Interviewer: The target is the 16S rRNA (guanine(966)-N(2))-methyltransferase RsmD from a Rhodospirillaceae bacterium.

Target sequence: MRIVAGANRGAKIITSESRELRPTSDRVRESLFNILDGGRYPNPYRNKLVIDAFAGTGALGLEAISRGASHVIFLEQAVTSLKVLFQNIRSINAQDITTVITGDATQFGQPSYERAGLVMLDPPYESQMGISCIKALKNNGWIGPDTLIVLEHSSKEKVCNPEWIKILDNRRYGSSHLTFMHEMA

Starting minibinder sequence: MDLEYFRKALKEFVEAGYDEEEAKYILRNMIRVEFGLIGKKEISEEDREKAEKLHKEVMKEFLERKKKQ

In silico complex, binder last:
């Protein structure tokens, strides 16, 4: 697995020795960022705060760093995932522009001092943890009117978005979907 | 909050084989979270001193536990 584009293009991303983690494929990550850069969404991440929820290896957030995000907050709780995540942050010297917040992303209670431009979530499939995390982030001030939300989920899942979220788009990649969402005006 | 708050995390990180640099980064971030310092552009001298003092204490305990392993 490698960073696809930007200042850190080609940097290797370490994956867990365990196969318990489901990493987002290079293809899905490349397609996501092609969509983010494609003009439909006015600059969701360049020079902005990005949140990578259910970070795992950090591949999504590290891609955003490479492409010009000013800061990435990673939400991750598994001790083995945190070790891999740090190794990947260190490999591109991103320690000073990243923050790892440990704990359950669905119970995230850290108050914000800045709104994110982009929130990317890759929760366990069919868990409904993604929507729970989005609610927690909103309640604590991380999501605002200009925040783009991208949820990766199984093709078999229904996204049960709360009434304050508008679904903007849904893209299918084999057994997975990317659903793009925004706060309602 | 104090060193005792971190005891479970220190045990888990030692058992998972964290090296000094890995522990330093993660524990600093955990302290920032608990002190409410995430996203602040300016941090008061008092908050900085409290966080740095606790970070030094937690890292000392990490290294002591790692030696005994």
């Amino acid at each position: 697995m490698r960073i696809v584009a930007g200042a850190n293009r080609g940097a290797k991303i370490i994956t867990s020795e365990s196969r318990e983690l489901r990493p987002t494929s290079d293809r899905v990550r490349e397609s996501l960022f092609n969509i983010l850069d494609g003009g439909r969404y006015p600059n969701p991440y360049r020079n902005k705060l990005v949140i990578d929820a259910f970070a795992g290896t950090g591949a999504l957030g590290l891609e955003a760093i490479s492409r010009g995000a000013s800061h990435v907050i990673f939400l991750e709780q598994a001790v083995t995932s945190l070790k891999v995540l740090f190794q990947n942050i260190r490999s591109i010297n991103a320690q000073d522009i990243t923050t790892v917040i440990t704990g359950d992303a669905t119970q995230f209670g850290q108050p914000s001092y800045e709104r994110a431009g982009l929130v990317m979530l890759d929760p366990p499939y069919e868990s409904q943890m993604g929507i729970s995390c989005i609610k927690a982030l909103k309640n604590n001030g991380w999501i605002g009117p200009d925040t783009l939300i991208v949820l990766e989920h199984s093709s078999k899942e229904k996204v049960c978005n709360p009434e304050w979220i508008k679904i903007l788009d849904n893209r299918r990649y084999g057994s997975s979907h990317l659903t793009f969402m925004h706060e309602m005006a | 909050m104090d060193l005792e708050y971190f005891r479970k995390a220190l045990k888990e990180f030692v058992e998972a084989g964290y090296d000094e640099e890995e522990a330093k980064y993660i524990l600093r971030n955990m302290i920032r979270v608990e002190f409410g310092l995430i996203g602040k552009k300016e941090i008061s001298e008092e908050d900085r001193e409290k966080a740095e003092k606790l970070h030094k204490e937690v890292m000392k305990e990490f290294l002591e536990r790692k030696k005994k392993q």

Designer: All structures and outcomes here are computed predictions, judged at the binding interface rather than measured.

Interviewer: Is the binder mutant Ala16Arg+Met30Leu worth pursuing for binding?

Designer: No, it is predicted to bind worse. Ala16, in the binder's first helix, only brushes target Val79 and Lys83, while Met30, in the second, grazes target Thr102. The mutant has no reliable docking. Arginine may bring unwelcome bulk and positive charge near that lysine, but either change could be responsible.

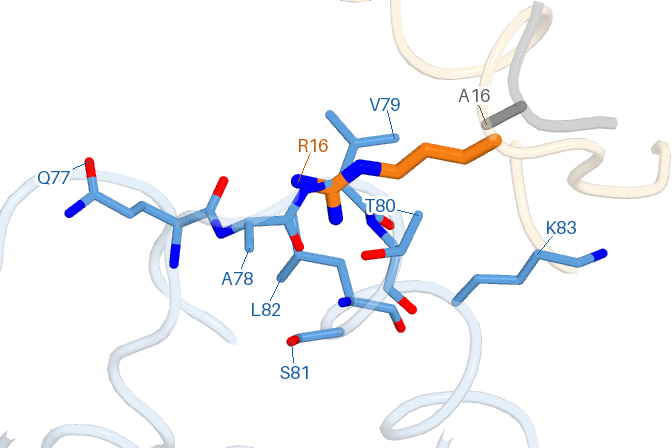
Ala16Arg overlaid on the earlier design's pose near target Val79 and Lys83, with the old side chain gray, the new one orange and target residues blue. In every panel, a dashed line is a polar contact in that particular model; only those that persist from model to model count as bonds in the text.

Interviewer: Does the binder bind the target better with Tyr18Gln+Lys40Glu?

Designer: No, the prediction is worse. Loop residue Tyr18 lies against target Val79 and Lys83 and hydrogen-bonds to their backbone, while Lys40, in another loop, rests on target Tyr113. The mutant cannot be placed with confidence. Glutamine can hydrogen-bond but lacks the broad ring, and the charge reversal at 40 may also matter.

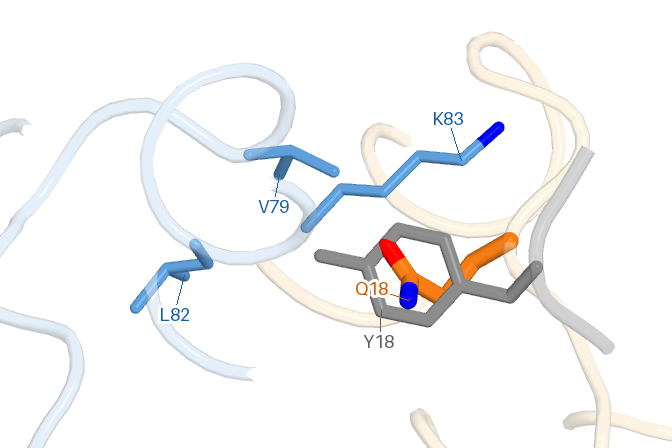
Tyr18Gln beside target Val79, Leu82 and Lys83.

Interviewer: Is binding enhanced by Ala16Val+Glu22Lys?

Designer: No, predicted binding is greatly diminished. Glu22, in the second helix, forms a salt bridge with target Lys83, hydrogen-bonds to target Gln87 and leans on target Phe86. No dependable complex emerges for the mutant. Lysine facing lysine probably turns attraction into repulsion, though the branched valine at 16 could contribute.

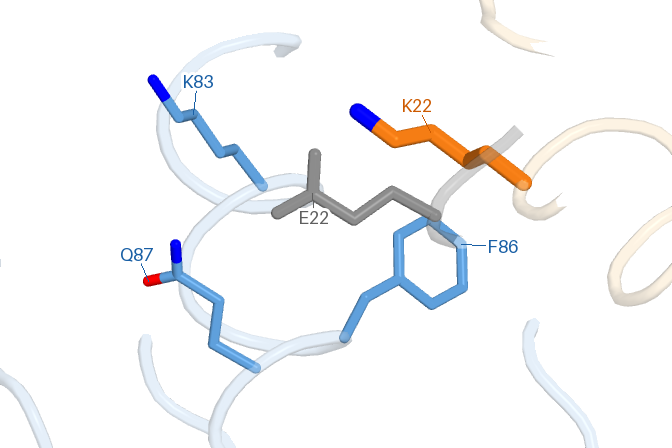
Glu22Lys beside target Lys83, Phe86 and Gln87.

Interviewer: Suppose Val33Thr+Ile43Tyr were present. Would this become a poorer binder?

Designer: No, a better one by prediction, and it becomes the current lead. Val33, in the second helix, rests on target Ile101; threonine only skims that residue and target Gln110. Loop position 43 goes from no consistent contact to brushing target Tyr113, which binder Lys40 leaves. Meanwhile binder Ile26 gains target Leu82, and binder Asn29 meets target Val100 and hydrogen-bonds to its backbone. The benefit may come from the helix settling differently, with neither change separately credited.

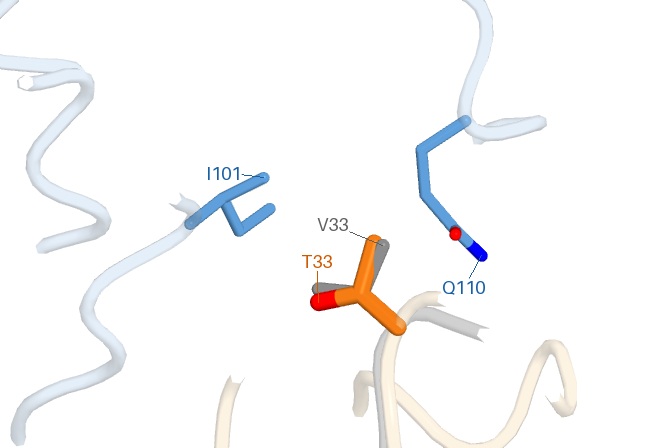
Val33Thr beside target Ile101 and Gln110.

Interviewer: Is Tyr25Met+Lys40Leu worth pursuing?

Designer: No, it is expected to bind far worse. Tyr25, in the second helix, nestles among target Phe86, Ile89, Gln95 and Val100 and hydrogen-bonds to target Thr98. In the current lead, Lys40 forms a salt bridge with target Glu114. The replacements supply neither ring, hydroxyl nor charge, and the mutant's placement becomes uncertain.

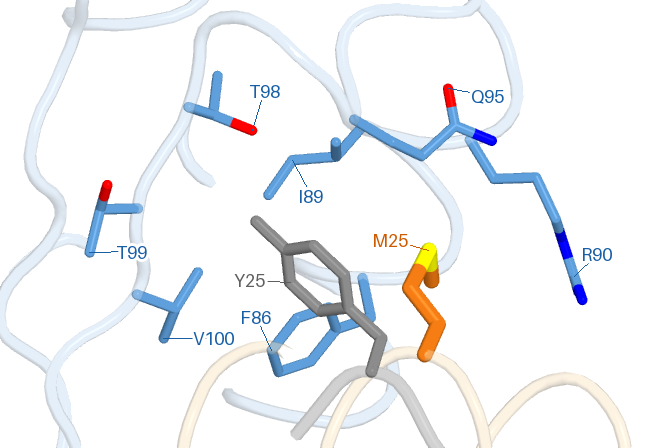
Tyr25Met among target Phe86, Ile89, Gln95, Thr98 and Val100.

Interviewer: Does it bind better with Tyr25Thr alone?

Designer: No, far worse in the prediction, with no trustworthy pose. This isolates position 25. Threonine keeps a hydroxyl, but is probably too short to reach target Thr98 or fill the space between target Phe86 and Val100.

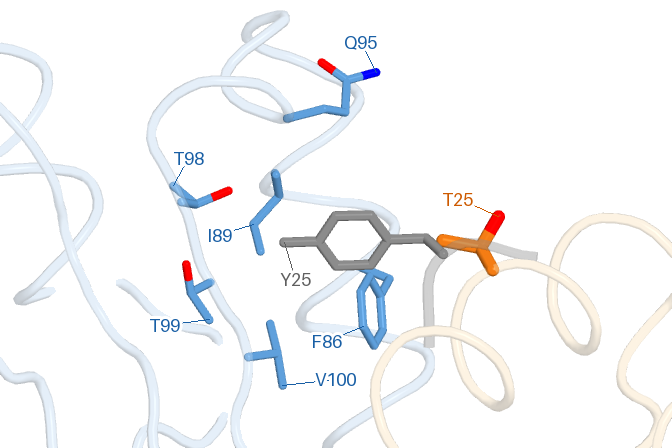
Tyr25Thr among target Phe86, Ile89, Thr98 and Val100.

Interviewer: Is binding enhanced by Tyr18Gln+Tyr25Leu?

Designer: No, computed binding is sharply diminished, and the docking is unresolved. Both tyrosines go, each with its packing and hydrogen bonding. Their shares cannot be separated, but the results with methionine, threonine and leucine together suggest that position 25 needs more than a greasy chain or a hydroxyl alone.

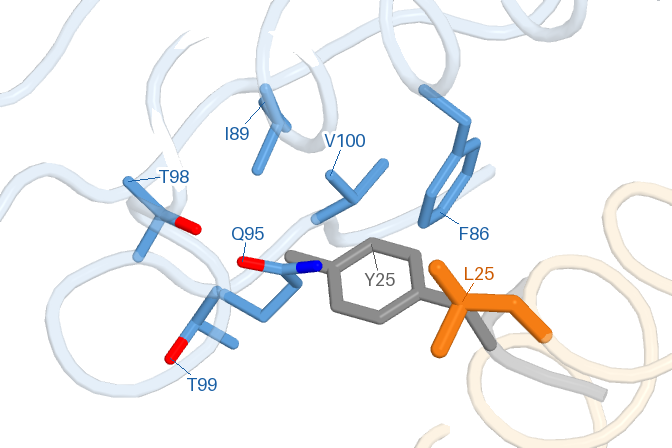
Tyr25Leu among target Phe86, Ile89, Thr98 and Val100.

Interviewer: Suppose Ala16Ile+Gly17Phe were present. Would it become a poorer binder?

Designer: Yes, a much poorer one, the prediction says. Ala16 lightly meets target Val79 and Lys83, and Gly17, in the following loop, grazes that same lysine. The mutant finds no convincing position. Larger side chains may crowd this corner, and losing glycine could strain the turn that presents binder Tyr18.

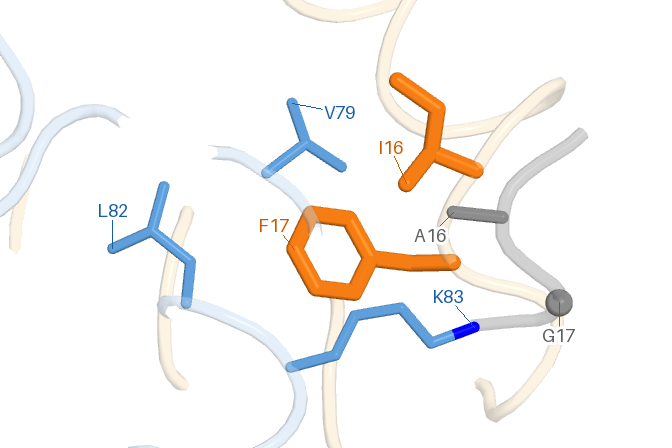
Ala16Ile and Gly17Phe beside target Val79, Leu82 and Lys83.

Interviewer: Is Glu21Tyr+Asn29Arg worth pursuing?

Designer: No, it is predicted to bind far worse. Glu21, in the second helix, rests on target Phe86 and forms a salt bridge with target Arg90; tyrosine merely brushes both. Arginine at 29 trades the backbone hydrogen bond to target Val100 for glancing contacts along that strand. Binder Tyr25 also loses target Ile89, Gln95 and its bond to Thr98, so the damage seems to spread along the helix.

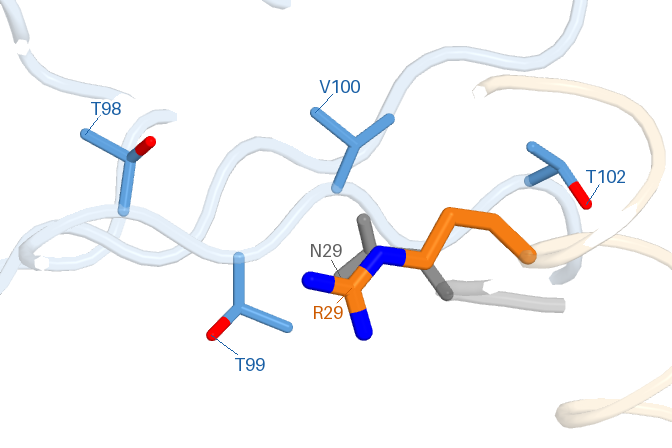
Asn29Arg beside target Thr98, Thr99, Val100 and Thr102.

Interviewer: Does it bind better with Asn29Leu?

Designer: No, modelled binding is far worse. Leucine still meets target Val100, but its side chain cannot hydrogen-bond to the backbone. Binder Tyr25 slips off target Ile89 and Val100, and binder Ile38 off target Gln110. The branched hydrophobic shape may fit poorly here and disturb its neighbors.

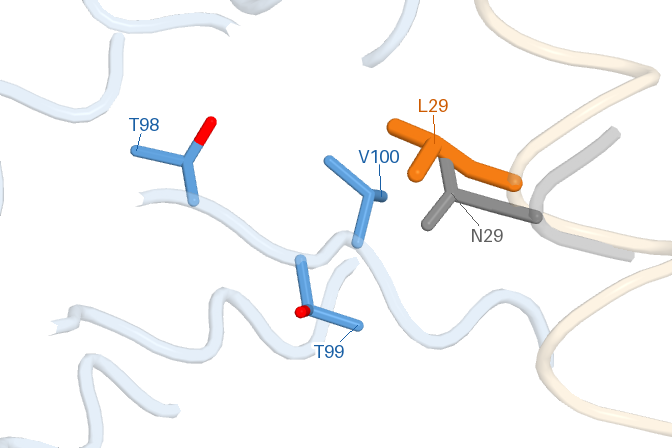
Asn29Leu beside target Thr98, Thr99 and Val100.

Interviewer: Is binding enhanced by Asn29Met+Ile38Pro?

Designer: Yes, predicted binding is enhanced, and this is now the current lead. Methionine keeps contact with target Val100 without asparagine's hydrogen bond, so that bond is not indispensable. In the loop, Ile38 touches target Thr99, Ile101 and Gln110, whereas proline retains only Ile101. Binder Thr33 gains a hydrogen bond to the backbone of target Thr102 and binder Ile26 reaches target Phe86, although binder Tyr25 loses target Ile89 and its bond to Thr98. Flexible methionine may adapt better than leucine, or proline may steady the loop.

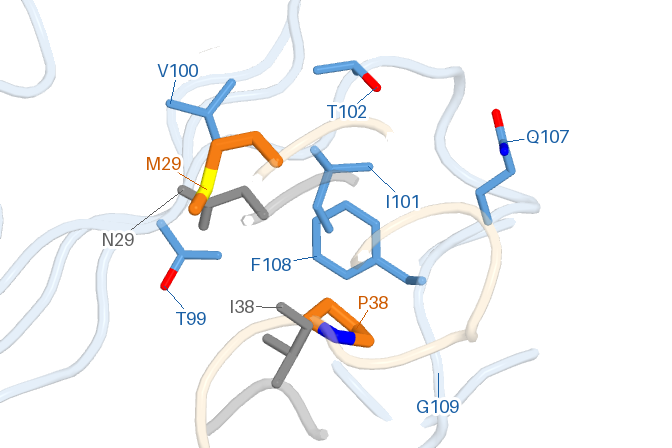
Ile38Pro and Asn29Met beside target Thr99, Val100, Ile101 and Thr102.

Interviewer: Suppose Phe13Tyr+Met29Ser were present. Would it become a poorer binder?

Designer: Yes, far poorer by computation. Either ring at 13, in the first helix, sits against target Val79, but serine hardly reaches target Val100. The gains just made by binder Thr33 and Ile26 vanish, while Ile26 picks up target Val100 and binder Tyr25 recovers its lost contacts. A gap at 29 is a plausible cause, though the added hydroxyl at 13 could also cost something.

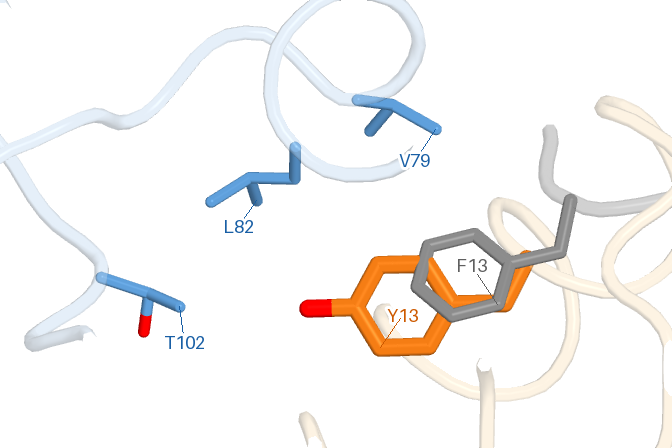
Phe13Tyr beside target Val79, Leu82 and Thr102.

Interviewer: Is Glu22Tyr+Glu42Asp worth pursuing?

Designer: No, it is expected to bind far worse, and no firm docking is found. Loop residue Glu42 has no lasting target contact, so suspicion falls on position 22. Tyrosine cannot replace the salt bridge to target Lys83 and may be too bulky beside target Phe86 and Gln87.

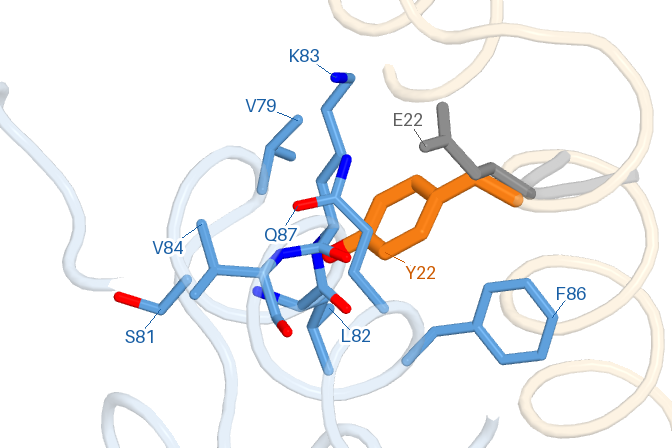
Glu22Tyr overlaid on the earlier design's pose near target Lys83, Phe86 and Gln87.

Interviewer: Does it bind better with Ala16Glu+Lys40Pro?

Designer: No, the prediction is far worse. In the current lead, Ala16 skims target Val79, Thr80 and Lys83, and Lys40 lies against target Ser112 and Tyr113. The mutant has no credible pose, so the contacts cannot tell us which change is responsible.

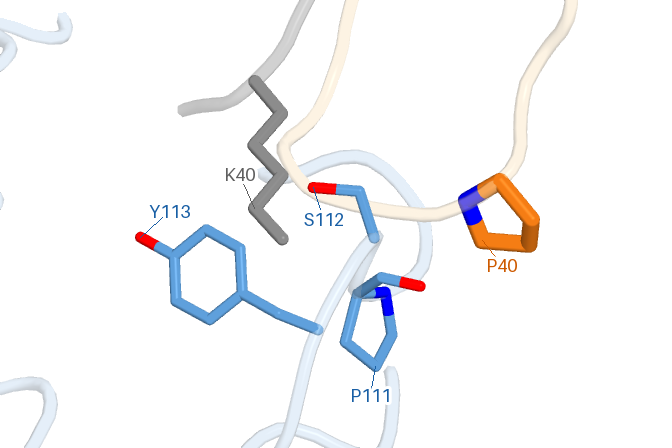
Lys40Pro overlaid on the earlier design's pose near target Pro111, Ser112 and Tyr113.

Interviewer: Is binding enhanced by Lys40Pro alone?

Designer: Yes, modelled binding is enhanced, making this the current lead. Position 40 leaves target Ser112 and Tyr113 for target His71, on a strand. Binder Tyr25 regains target Ile89 and its bond to Thr98, and binder Met29 adds target Thr99, though Thr33 and Ile26 on the binder lose their links to target Thr102 and Phe86. Proline may hold the loop in a favorable shape. This also implicates Ala16Glu in the previous mutant, perhaps because that position has little room.

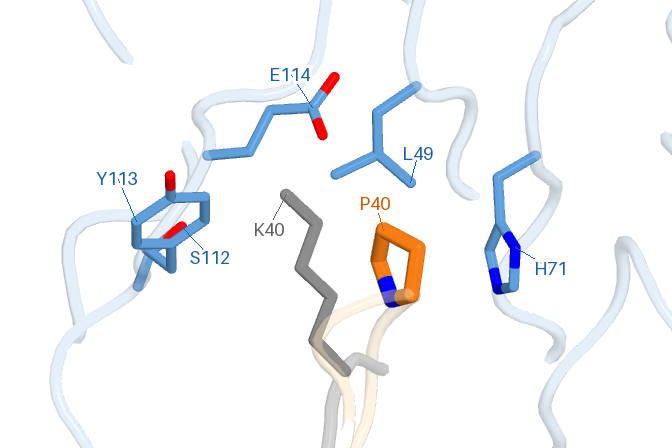
Lys40Pro with target Leu49, His71, Ser112, Tyr113 and Glu114.

Interviewer: Suppose Ile26Leu were present. Would it become a poorer binder?

Designer: Yes, a poorer one in the prediction. Ile26, in the second helix, rests on target Leu82. Leucine keeps that and adds target Val100, but binder Tyr18 loses its hydrogen bond to the backbone of target Lys83. Moving the branch point may shift the fit enough to outweigh the extra contact.

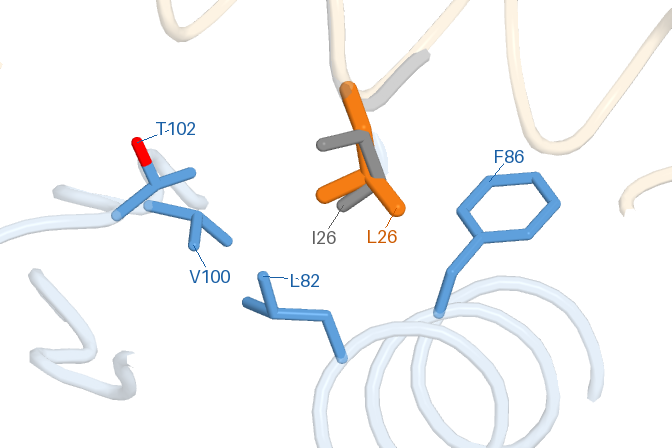
Ile26Leu beside target Leu82, Phe86, Val100 and Thr102.

Interviewer: Is Tyr5Phe worth pursuing?

Designer: Not for binding; the prediction is essentially unchanged, so the current lead stays. Neither ring at this first-helix position keeps in touch with the target, which probably makes the hydroxyl unimportant. Binder Pro38 picks up target Phe108, with no evident benefit.

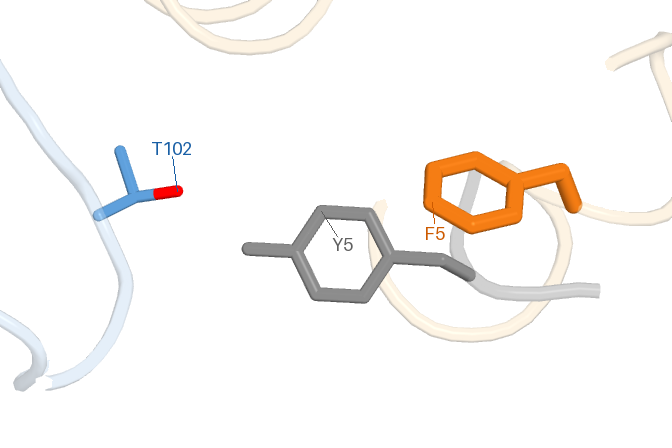
Tyr5Phe with target Thr102.

Interviewer: Does it bind better with Asp2Ser+Ile26Leu?

Designer: No, it is computed to bind far worse. Leucine again meets target Leu82 and Val100, while neither residue at position 2, near the binder's amino terminus, holds a target contact. The drop exceeds that of Ile26Leu alone, suggesting an added cost from Asp2Ser that the contacts do not explain.

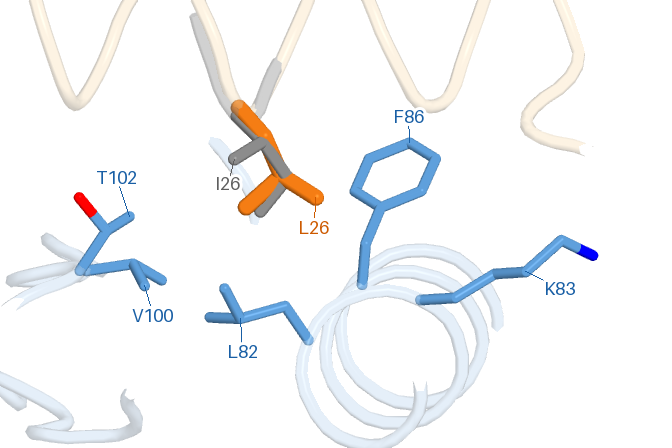
Ile26Leu beside target Leu82, Lys83, Phe86, Val100 and Thr102.

Interviewer: Which design comes out best overall?

Designer: The one carrying Asn29Met+Val33Thr+Ile38Pro+Lys40Pro+Ile43Tyr. It is predicted to bind far better than the start, with a confidently modelled interface.

Its sequence is: MDLEYFRKALKEFVEAGYDEEEAKYILRMMIRTEFGLPGPKEYSEEDREKAEKLHKEVMKEFLERKKKQ

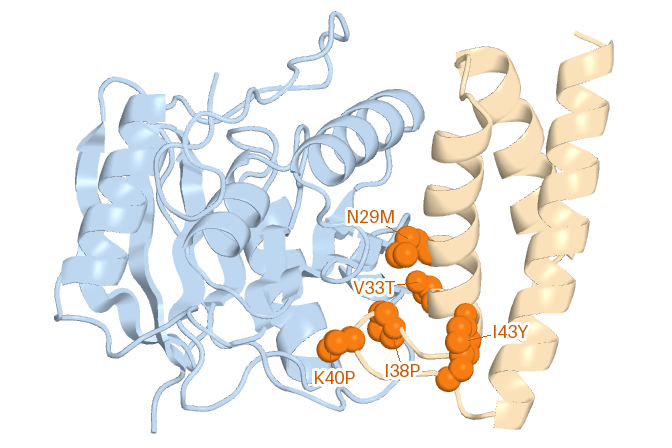
The whole final complex, target pale blue and binder pale orange, with side chains that differ from the start as orange spheres.

Interviewer: What does this target want from a binder?

Designer: Along the target helix, the predictions favor binder Phe13 and Tyr18 against Val79, with the tyrosine hydrogen-bonding to backbone, and isoleucine at 26 against Leu82. They favor glutamates at binder positions 21 and 22, opposite target Arg90 and Lys83. Binder Tyr25 bridges that helix and the neighboring strand, its ring between target Phe86 and Val100 and its hydroxyl toward Thr98.

Over the target's strands, they favor methionine at 29 together with proline at 38, which ends up against target Ile101 and Trp142 and makes a backbone hydrogen bond to Thr99. Proline at 40, against target His71, helps on its own, while Thr33 and Tyr43 are supported only as a pair.

They disfavor smaller, nonaromatic replacements for Tyr25, leucine at 26, and leucine in place of Asn29. On the evidence of paired changes, it also seems best to avoid enlarging Ala16 or Gly17, replacing Tyr18, or giving up either of those glutamates.